Mutations in an antibody Fv against a head-tail adaptor protein

The surface of the head-tail adaptor protein covered by this antibody Fv consisted of strands and adjoining loops, with hydrophobic side chains and accessible backbone lying among charged residues. All structures and binding effects described here were computed, and none was measured.

Target sequence: MKAGLLREILEFREEVKSQDRNGFVSNRYETVLTCKASRRKMSAVADKSGVNAMEQFIGSIIVFQVRNYPAIKENQRVVYRGVEYAIKMIDPQRDNTLVITLEKLNT

Starting Fv: VH: QVQLQESGPGLVKPSQTLSLTCSFSGFLSPISAVPAGWIRQPSGKGLEWLAYIDADDDKLYNPSLKSRLTISKDTSKNQVSLKITSVTAADTAVYFCARTIQLASDYWGQGTLVTVSS VL: DIQMTQSTSSLSASVGDRVTITCRASQRIDGELAWYQQKPGKAVKLLIYYASTLQSGVPSRFSGSGSGTDYTLTISSLQQEDFATYFCQQYHNDTFTFGQGTKLEIK

In silico complex, binder last:
């Protein structure tokens, strides 16, 4: 991993459920990890077939590589540059990193 | 209930080392998972950012003070510490610790006053 | 070195007024800017980060806008609890500087 590629900041948030005295459940997201990340191109995920010469970037999908932090779980949300994303896939790598596929949440 | 609590000496003599500790409690994340830093405010003046330490133990210092600053964390105590060597009257300020998200500081302590006086 | 200028040091307003506070950077900062509220005896609060993203728990009457070098914080209908000092902070390219603050006082 090149040092210059770890310029992005991801904030991982986890849902915390609470119930007030009236029985109403409220959902809050609390930050559980803030870490450096490198943005990945889709060709690195899609295999090295060579047929896909253009890297495809579905407008609502982005991919990052991060260190293998134990705090990262699939049910979390990620904030990147102020925008909220759902985690769609977590792919462990042989070098003990994770490749995380994110989908922008609808506004 | 989330809380950041600064602890410091109150009064320090010139040329001594100023040591500050910040304790984190009530957060879902331990200090090892979220960046933290220190900011100071001299009386009647603006805020000055001092230092930052992230989840990978990487550190960033205010360049004008870098030779005098040391930030560290103690994950077993959930604490972040700052040392400032060779203090002068210019180091008299209220010192805040803060947690950061995306490099903005989302929770601040109440601050602790440090006075440098002979 | 990136300097942040809040041209107004003190601003008087009445409850219900629309208030705009400005902040100018000495160079482009790509929206990497936060707004904070400071009251005597209370912890500093983050209001806005990434220029326009509202922090969780902050009332919707607060909003941020701007790009390049010019940024604004707007309070759409001033409330009694909003009288405070407001600071901007840039965090572009691993540098961190604050504006000098704008004190919002009761007219």
């Amino acid at each position: 991993m090149k040092a210059g590629l770890l310029r992005e900041i991801l904030e991982f948030r986890e849902e915390v459920k609470s119930q007030d005295r009236n029985g109403f459940v409220s959902n809050r997201y609390e930050t559980v990890l803030t870490c450096k990340a490198s943005r990945r191109k889709m060709s690195a995920v899609a295999d090295k077939s060579g047929v896909n010469a253009m890297e495809q970037f579905i407008g609502s999908i982005i991919v990052f590589q991060v260190r293998n932090y134990p705090a990262i779980k699939e049910n979390q949300r990620v904030v990147y540059r102020g925008v909220e994303y759902a985690i769609k896939m977590i792919d462990p790598q042989r070098d003990n990193t994770l490749v995380i596929t994110l989908e922008k949440l609808n506004t | 209930q989330v809380q950041l609590q600064e602890s410091g000496p109150g009064l320090v003599k010139p040329s001594q080392t100023l040591s500050l500790t910040c304790s984190f409690s009530g957060f879902l994340s331990p200090i090892s998972a979220v960046p933290a830093g220190w900011i100071r405010q001299p009386s009647g003046k603006g805020l000055e950012w001092l230092a930052y330490i992230d989840a990978d133990d990487d550190k960033l210092y205010n360049p004008s003070l870098k030779s005098r600053l040391t930030i560290s964390k103690d994950t077993s105590k959930n604490q972040v510490s700052l040392k400032i060597t060779s203090v002068t009257a210019a180091d008299t300020a209220v010192y805040f610790c803060a947690r950061t998200i995306q490099l903005a500081s989302d929770y601040w302590g109440q601050g602790t006053l440090v006075t440098v006086s002979s | 070195d990136i300097q942040m200028t809040q041209s107004t040091s003190s601003l008087s307003a009445s409850v219900g007024d629309r208030v705009t506070i400005t902040c100018r950077a000495s160079q482009r900062i790509d929206g990497e800017l936060a707004w904070y509220q400071q009251k005597p005896g209370k912890a500093v609060k983050l209001l806005i980060y990434y220029a326009s993203t509202l922090q969780s728990g902050v009332p919707s009457r607060f909003s941020g806008s701007g790009s390049g070098t010019d940024y604004t914080l707007t309070i759409s209908s001033l409330q009694q609890e909003d009288f405070a000092t407001y600071f901007c902070q840039q965090y572009h390219n691993d540098t961190f500087t604050f504006g000098q603050g704008t004190k919002l006082e009761i007219k």

Numbering runs sequentially along each chain and follows no antibody scheme. Binder residues are labelled VH or VL, and unlabelled residues belong to the target. Each step mutated the incumbent, the best design at that point, and was compared with it.

In the starting model, CDR-H1 lay along the target strand from Glu30 to Thr34. In CDR-H2, VH Asp54 and VH Asp58 formed salt bridges with Lys36, while VH Asp56 engaged Arg67 and Tyr69. CDR-H3 reached Glu11, Thr31 and Val79, and CDR-L2 rested against Arg81 and Gly82.

The first variant, VH L28R+D56K, was predicted to associate far less readily than the starting design. VH Leu28 had lain against Glu30 and Val32, and VH Asp56 had paired with Arg67. The variant could not be placed reliably on the target, so its contacts were unknown. Repulsion between the new lysine and Arg67 was plausible, but the two mutations were not separated.

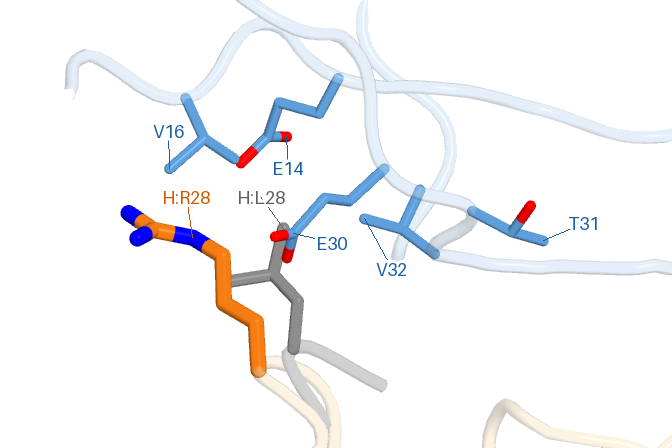
Close-up of VH L28R, with the old side chain in gray, the new one in orange, and target residues including Glu30, Thr31 and Val32 in blue. The close-ups each come from a single predicted structure, whose polar contacts are dashed; the text follows the consensus of the predictions, so the two can differ.

VH A33M left predicted binding flat. Like alanine, methionine at this CDR-H1 position contacted Leu33 and formed a backbone-to-backbone hydrogen bond with Thr34. That bond involves no side-chain atoms, and the longer residue found no new partner. Alanine was retained.

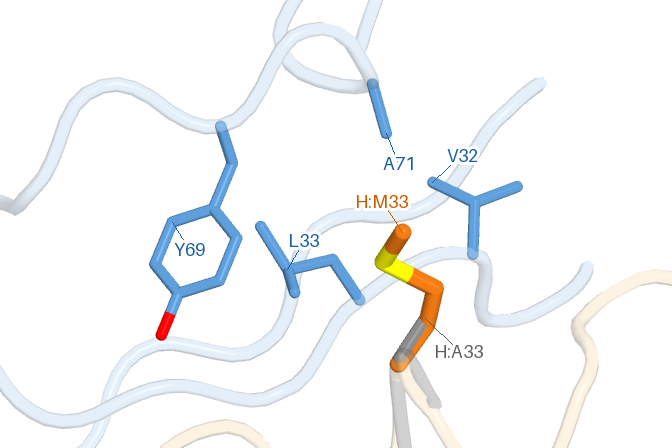
VH A33M with target Val32, Leu33, Tyr69 and Ala71.

Introducing VH D56P produced a decline in modelled binding, and it was not kept. Proline still touched Arg67 but lacked the aspartate's salt bridge to it and the hydrogen bond to Tyr69. This suggested that the carboxylate mattered, although proline may also have constrained the loop.

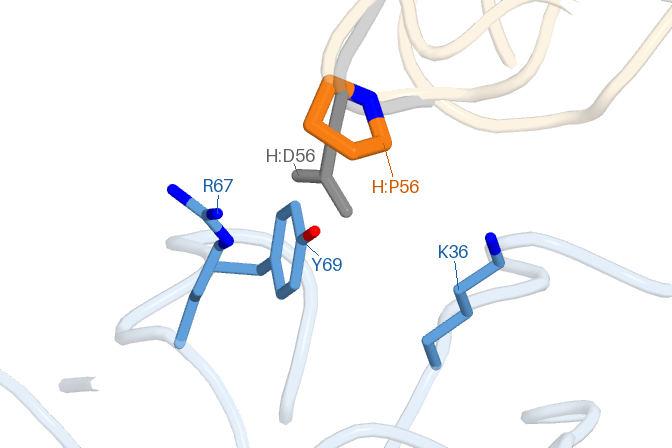
VH D56P with target Lys36, Arg67 and Tyr69.

Carrying VH V34L, the modelled complex appeared about as stable as the incumbent's. Valine grazed the strand from Thr31 to Thr34, and leucine did likewise as far as Leu33. Hydrogen bonds appeared from VH Ser29 to the Val32 backbone and from VL Thr53 to the Gly82 backbone, without evident benefit. The incumbent stood.

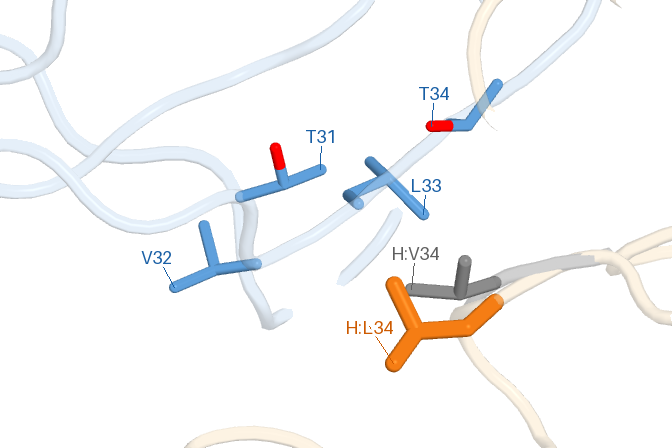
VH V34L with the target strand from Thr31 to Thr34.

With VH L28V + VL Y50L installed, the Fv was predicted to be an inferior binder. The shorter VH Val28 kept Glu30 but no longer reached Val32. VL Leu50 met Arg81 as the tyrosine had, while VL Thr53 lost contact with Gly82. Reduced packing on either chain could have been responsible, and both mutations were dropped.

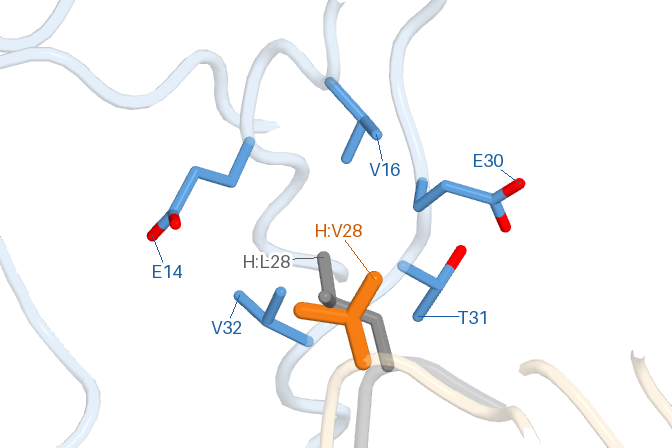
VH L28V with target Glu14, Val16, Glu30, Thr31 and Val32.

The VH S29A variant was predicted to associate more readily than the incumbent, and replaced it. Alanine preserved this CDR-H1 contact with Val32 but gave up the serine's hydrogen bond to the Thr31 backbone. The contacts alone did not explain the gain. Possibly that bond had not repaid the cost of removing the hydroxyl from water.

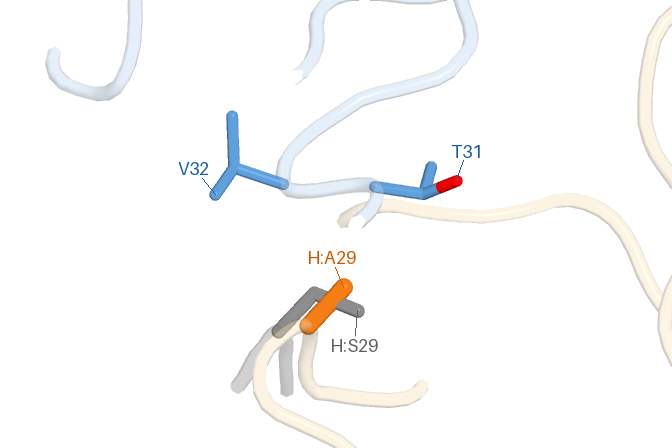
VH S29A with target Thr31 and Val32.

For VH I31V, computed binding was level with the new incumbent. Neither side chain at this CDR-H1 position held a lasting contact with the target. A hydrogen bond arose between VL Tyr49 and Arg13 with no apparent net effect, and isoleucine stayed.

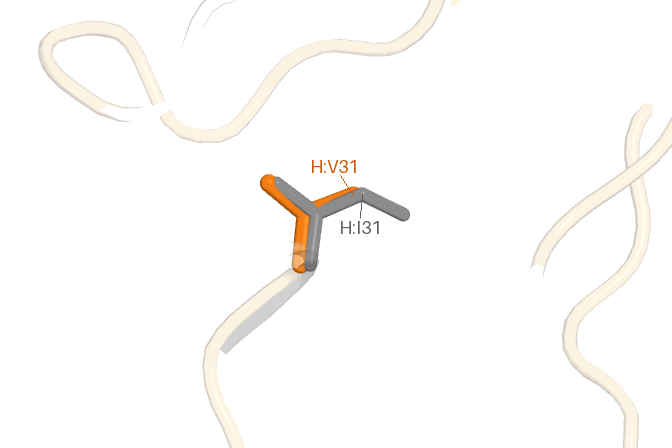
VH I31V, with no target residue near enough to be drawn.

Introducing VL N93Q+D94N gave no appreciable shift in predicted binding. In CDR-L3, VL Asn93 had brushed Leu6, and glutamine lost that contact. Meanwhile VL Asn94 settled against Leu6, where the aspartate had lacked a steady partner. Contact thus seemed to pass between neighbours, and the pair was not adopted.

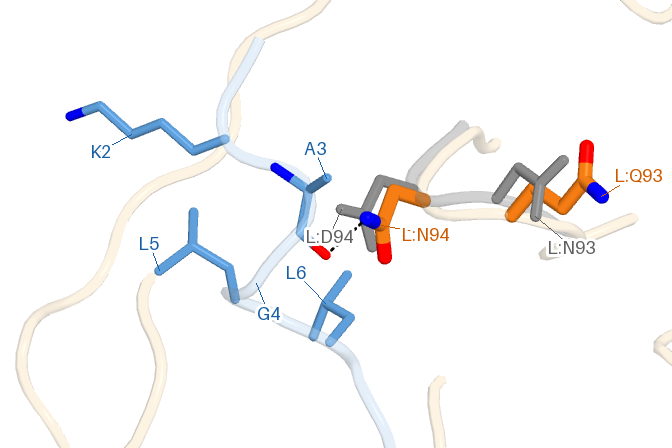
VL N93Q+D94N with the target segment from Lys2 to Leu6.

Carrying VH P35A+A55S, the modelled complex appeared more stable, and both mutations were carried forward. VH Ala35 gave up the proline's packing against Thr34. In CDR-H2, VH Ser55 formed a hydrogen bond to the backbone of that same residue, which alanine had only skimmed. VL Tyr49 also bonded to Arg13. Satisfying a polar backbone group with a small hydroxyl was a reasonable explanation, but neither mutation was tested alone.

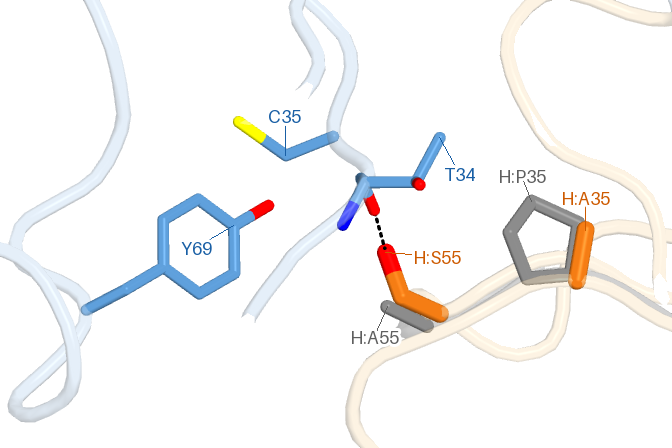
VH P35A+A55S with target Thr34, Cys35 and Tyr69.

With VL Y50R installed, the Fv was expected to bind less well. Arginine lay against Arg81, as tyrosine had, but brought like charges together. The salt bridge from VL Glu32 to Arg81 disappeared, as did the bond from VL Tyr49 to Arg13. Repulsion probably disturbed this part of the interface, and tyrosine was retained.

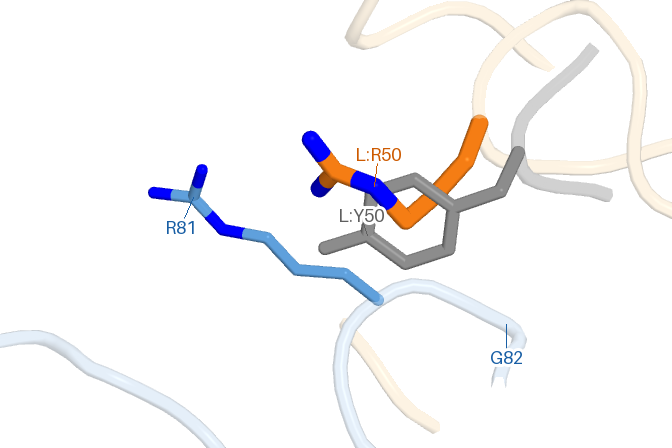
VL Y50R with target Arg81 and Gly82.

The VH T100I variant was predicted to associate more readily and became the incumbent. Both side chains at this CDR-H3 position made only marginal contact with Thr34. Elsewhere, packing was gained between VH Val34 and Thr34, VH Tyr52 and Leu6, and VH Asp56 and Arg67. Hydrogen bonds were lost from VH Gln102 to the Arg81 backbone and from VL Tyr49 to Arg13. The benefit therefore seemed indirect, perhaps arising from how the more hydrophobic residue seated the neighbouring loops.

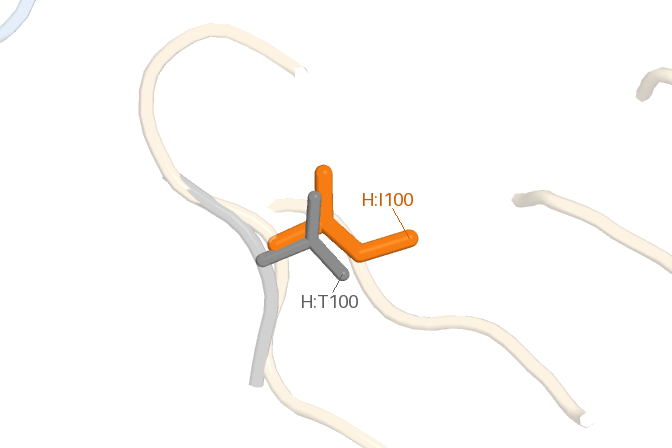
VH T100I, with no target residue near enough to be drawn.

VH A33V+D56F sent predicted binding sharply down and was discarded. VH Val33 reproduced the alanine's contacts. VH Phe56 rested against Arg67 and Tyr69 but forfeited the hydrogen bond to Tyr69 and the salt bridges, which by then involved both Lys36 and Arg67. VH Val34 lost Thr34, VL Asp94 lost Leu5, VH Gln102 moved its backbone partner from Gly82 to Arg81, and VL Tyr49 regained Arg13. Given the earlier proline result, the missing negative charge was the likelier cause.

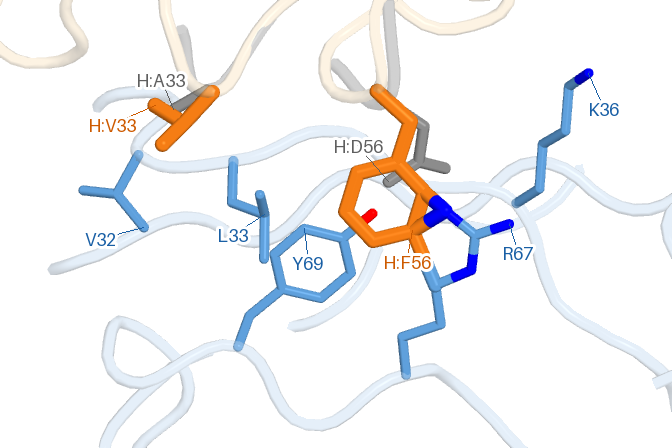
VH A33V+D56F with target Val32, Leu33, Lys36, Arg67 and Tyr69.

Introducing VH D54Q+L60Y brought a decline in computed binding. VH Gln54 made only glancing contact with Ile9 and Lys36 in place of the aspartate's salt bridge. VH Tyr60 exchanged the leucine's packing against Leu6 for a hydrogen bond to Lys36. VH Tyr52 also lost Leu6, and the bonds from VH Asp56 to Tyr69 and VH Gln102 to Gly82 vanished. A neutral hydrogen bond apparently could not make up for these losses, and the incumbent remained.

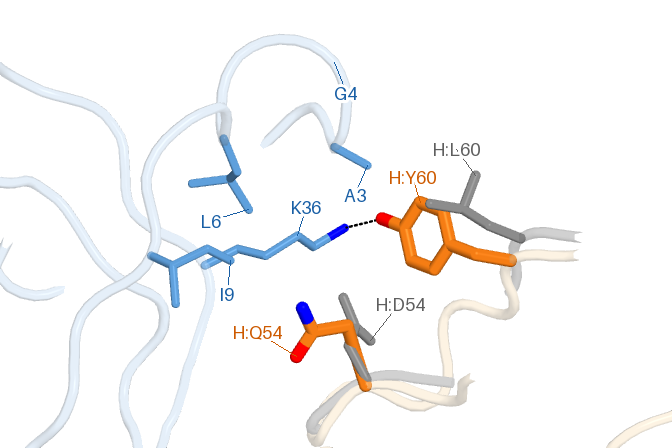
VH D54Q+L60Y with target Ala3, Gly4, Leu6, Ile9 and Lys36.

Carrying VH D56W+Q102N, the modelled complex appeared far less stable, and neither mutation was kept. Tryptophan covered Lys36, Arg67 and Tyr69 and still hydrogen-bonded to the tyrosine, but could form no salt bridge. The shorter VH Asn102 held Glu11 while losing Val79 and the Gly82 backbone. VH Val34 and VL Asp94 again lost their packing. Aromatic bulk seemed a poor substitute for charge, although the asparagine may have contributed.

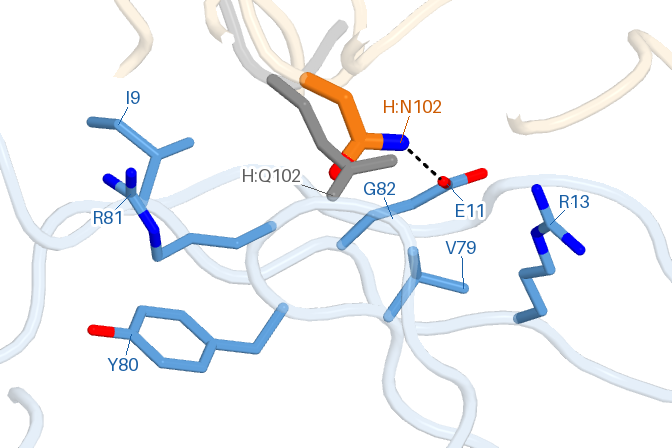
VH Q102N with target residues including Glu11, Val79 and Gly82.

With VL Y49N installed, the Fv was predicted to be a roughly equivalent binder. This framework tyrosine had lain against Gly82, whereas asparagine made no persistent contact. The interaction appeared dispensable, but removing it offered no advantage, and tyrosine stayed.

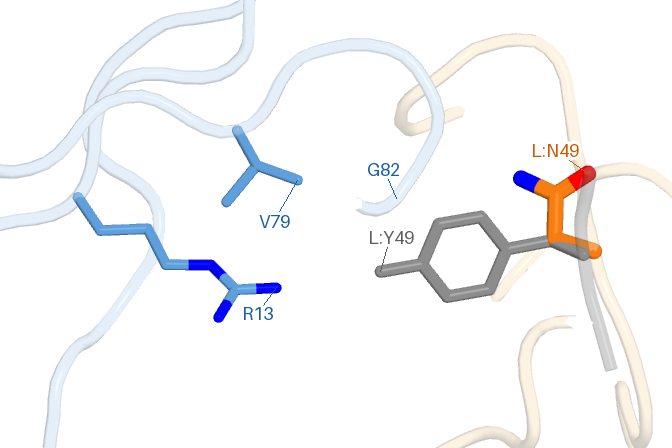
VL Y49N with target Arg13, Val79 and Gly82.

The VH Q102P + VL I29L variant was predicted to associate about as readily as the incumbent, which was retained. Proline gave up the glutamine's interactions with Glu11, Val79 and Gly82 and leaned on Ile9 instead. VL position 29 had no stable target contact before or after. VL Tyr50 gained Gly82, while VH Val34 lost Thr34. New packing may have offset the lost hydrogen bonds, suggesting that the glutamine was replaceable.

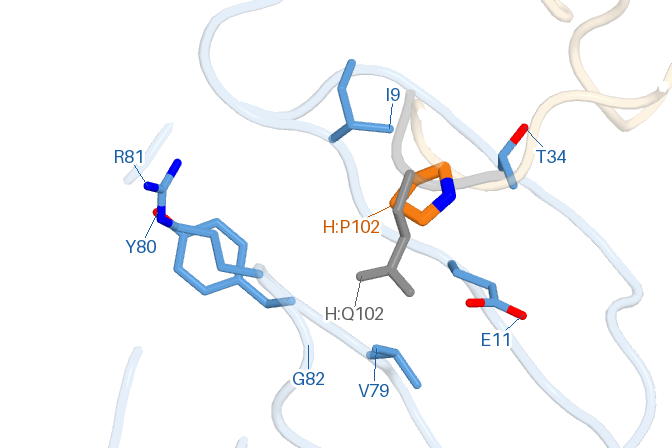
VH Q102P with target residues including Ile9, Glu11, Val79 and Gly82.

The best design overall was VH S29A+P35A+A55S+T100I, with VL unchanged. It was predicted to bind far better than the starting Fv, and its interface was modelled with confidence.

Final Fv: VH: QVQLQESGPGLVKPSQTLSLTCSFSGFLAPISAVAAGWIRQPSGKGLEWLAYIDSDDDKLYNPSLKSRLTISKDTSKNQVSLKITSVTAADTAVYFCARIIQLASDYWGQGTLVTVSS VL: DIQMTQSTSSLSASVGDRVTITCRASQRIDGELAWYQQKPGKAVKLLIYYASTLQSGVPSRFSGSGSGTDYTLTISSLQQEDFATYFCQQYHNDTFTFGQGTKLEIK

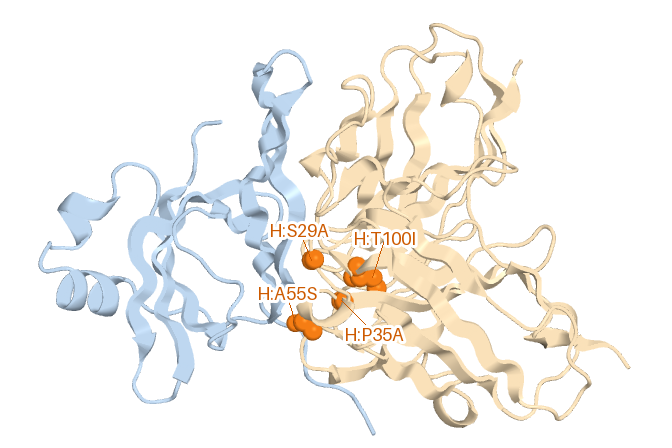
The whole final complex, with the target in pale blue, the binder in pale orange, and the side chains of VH S29A+P35A+A55S+T100I as orange spheres.

The predictions most consistently favored an acidic CDR-H2, with VH Asp54, Asp56 and Asp58 facing the target's basic patch at Lys36 and Arg67. Every variant that replaced VH Asp56 fared worse, although only proline was tested alone. Along the target strand, the favored design used VH Leu28 and the small, nonpolar VH Ala29 against Val32, plus a backbone bond from VH position 33, which tolerated methionine. VH Ser55, introduced together with VH Ala35, supplied a hydroxyl to the Thr34 backbone, and isoleucine was preferred to threonine at VH position 100.

The rest of the modelled interface relied on VH Ile101 against Glu11, Thr31 and Thr34, and on hydrophobic or aromatic side chains around Leu6, namely VH Tyr52, VH Leu60, VH Leu103 and VL Phe96. Arg81 was met by the aromatic VL Tyr50 and the acidic VL Glu32. The predictions argued against placing positive charge beside the target's arginines, trading CDR-H2 carboxylates for neutral or bulky residues, and assuming that an extra hydrogen bond would by itself improve binding.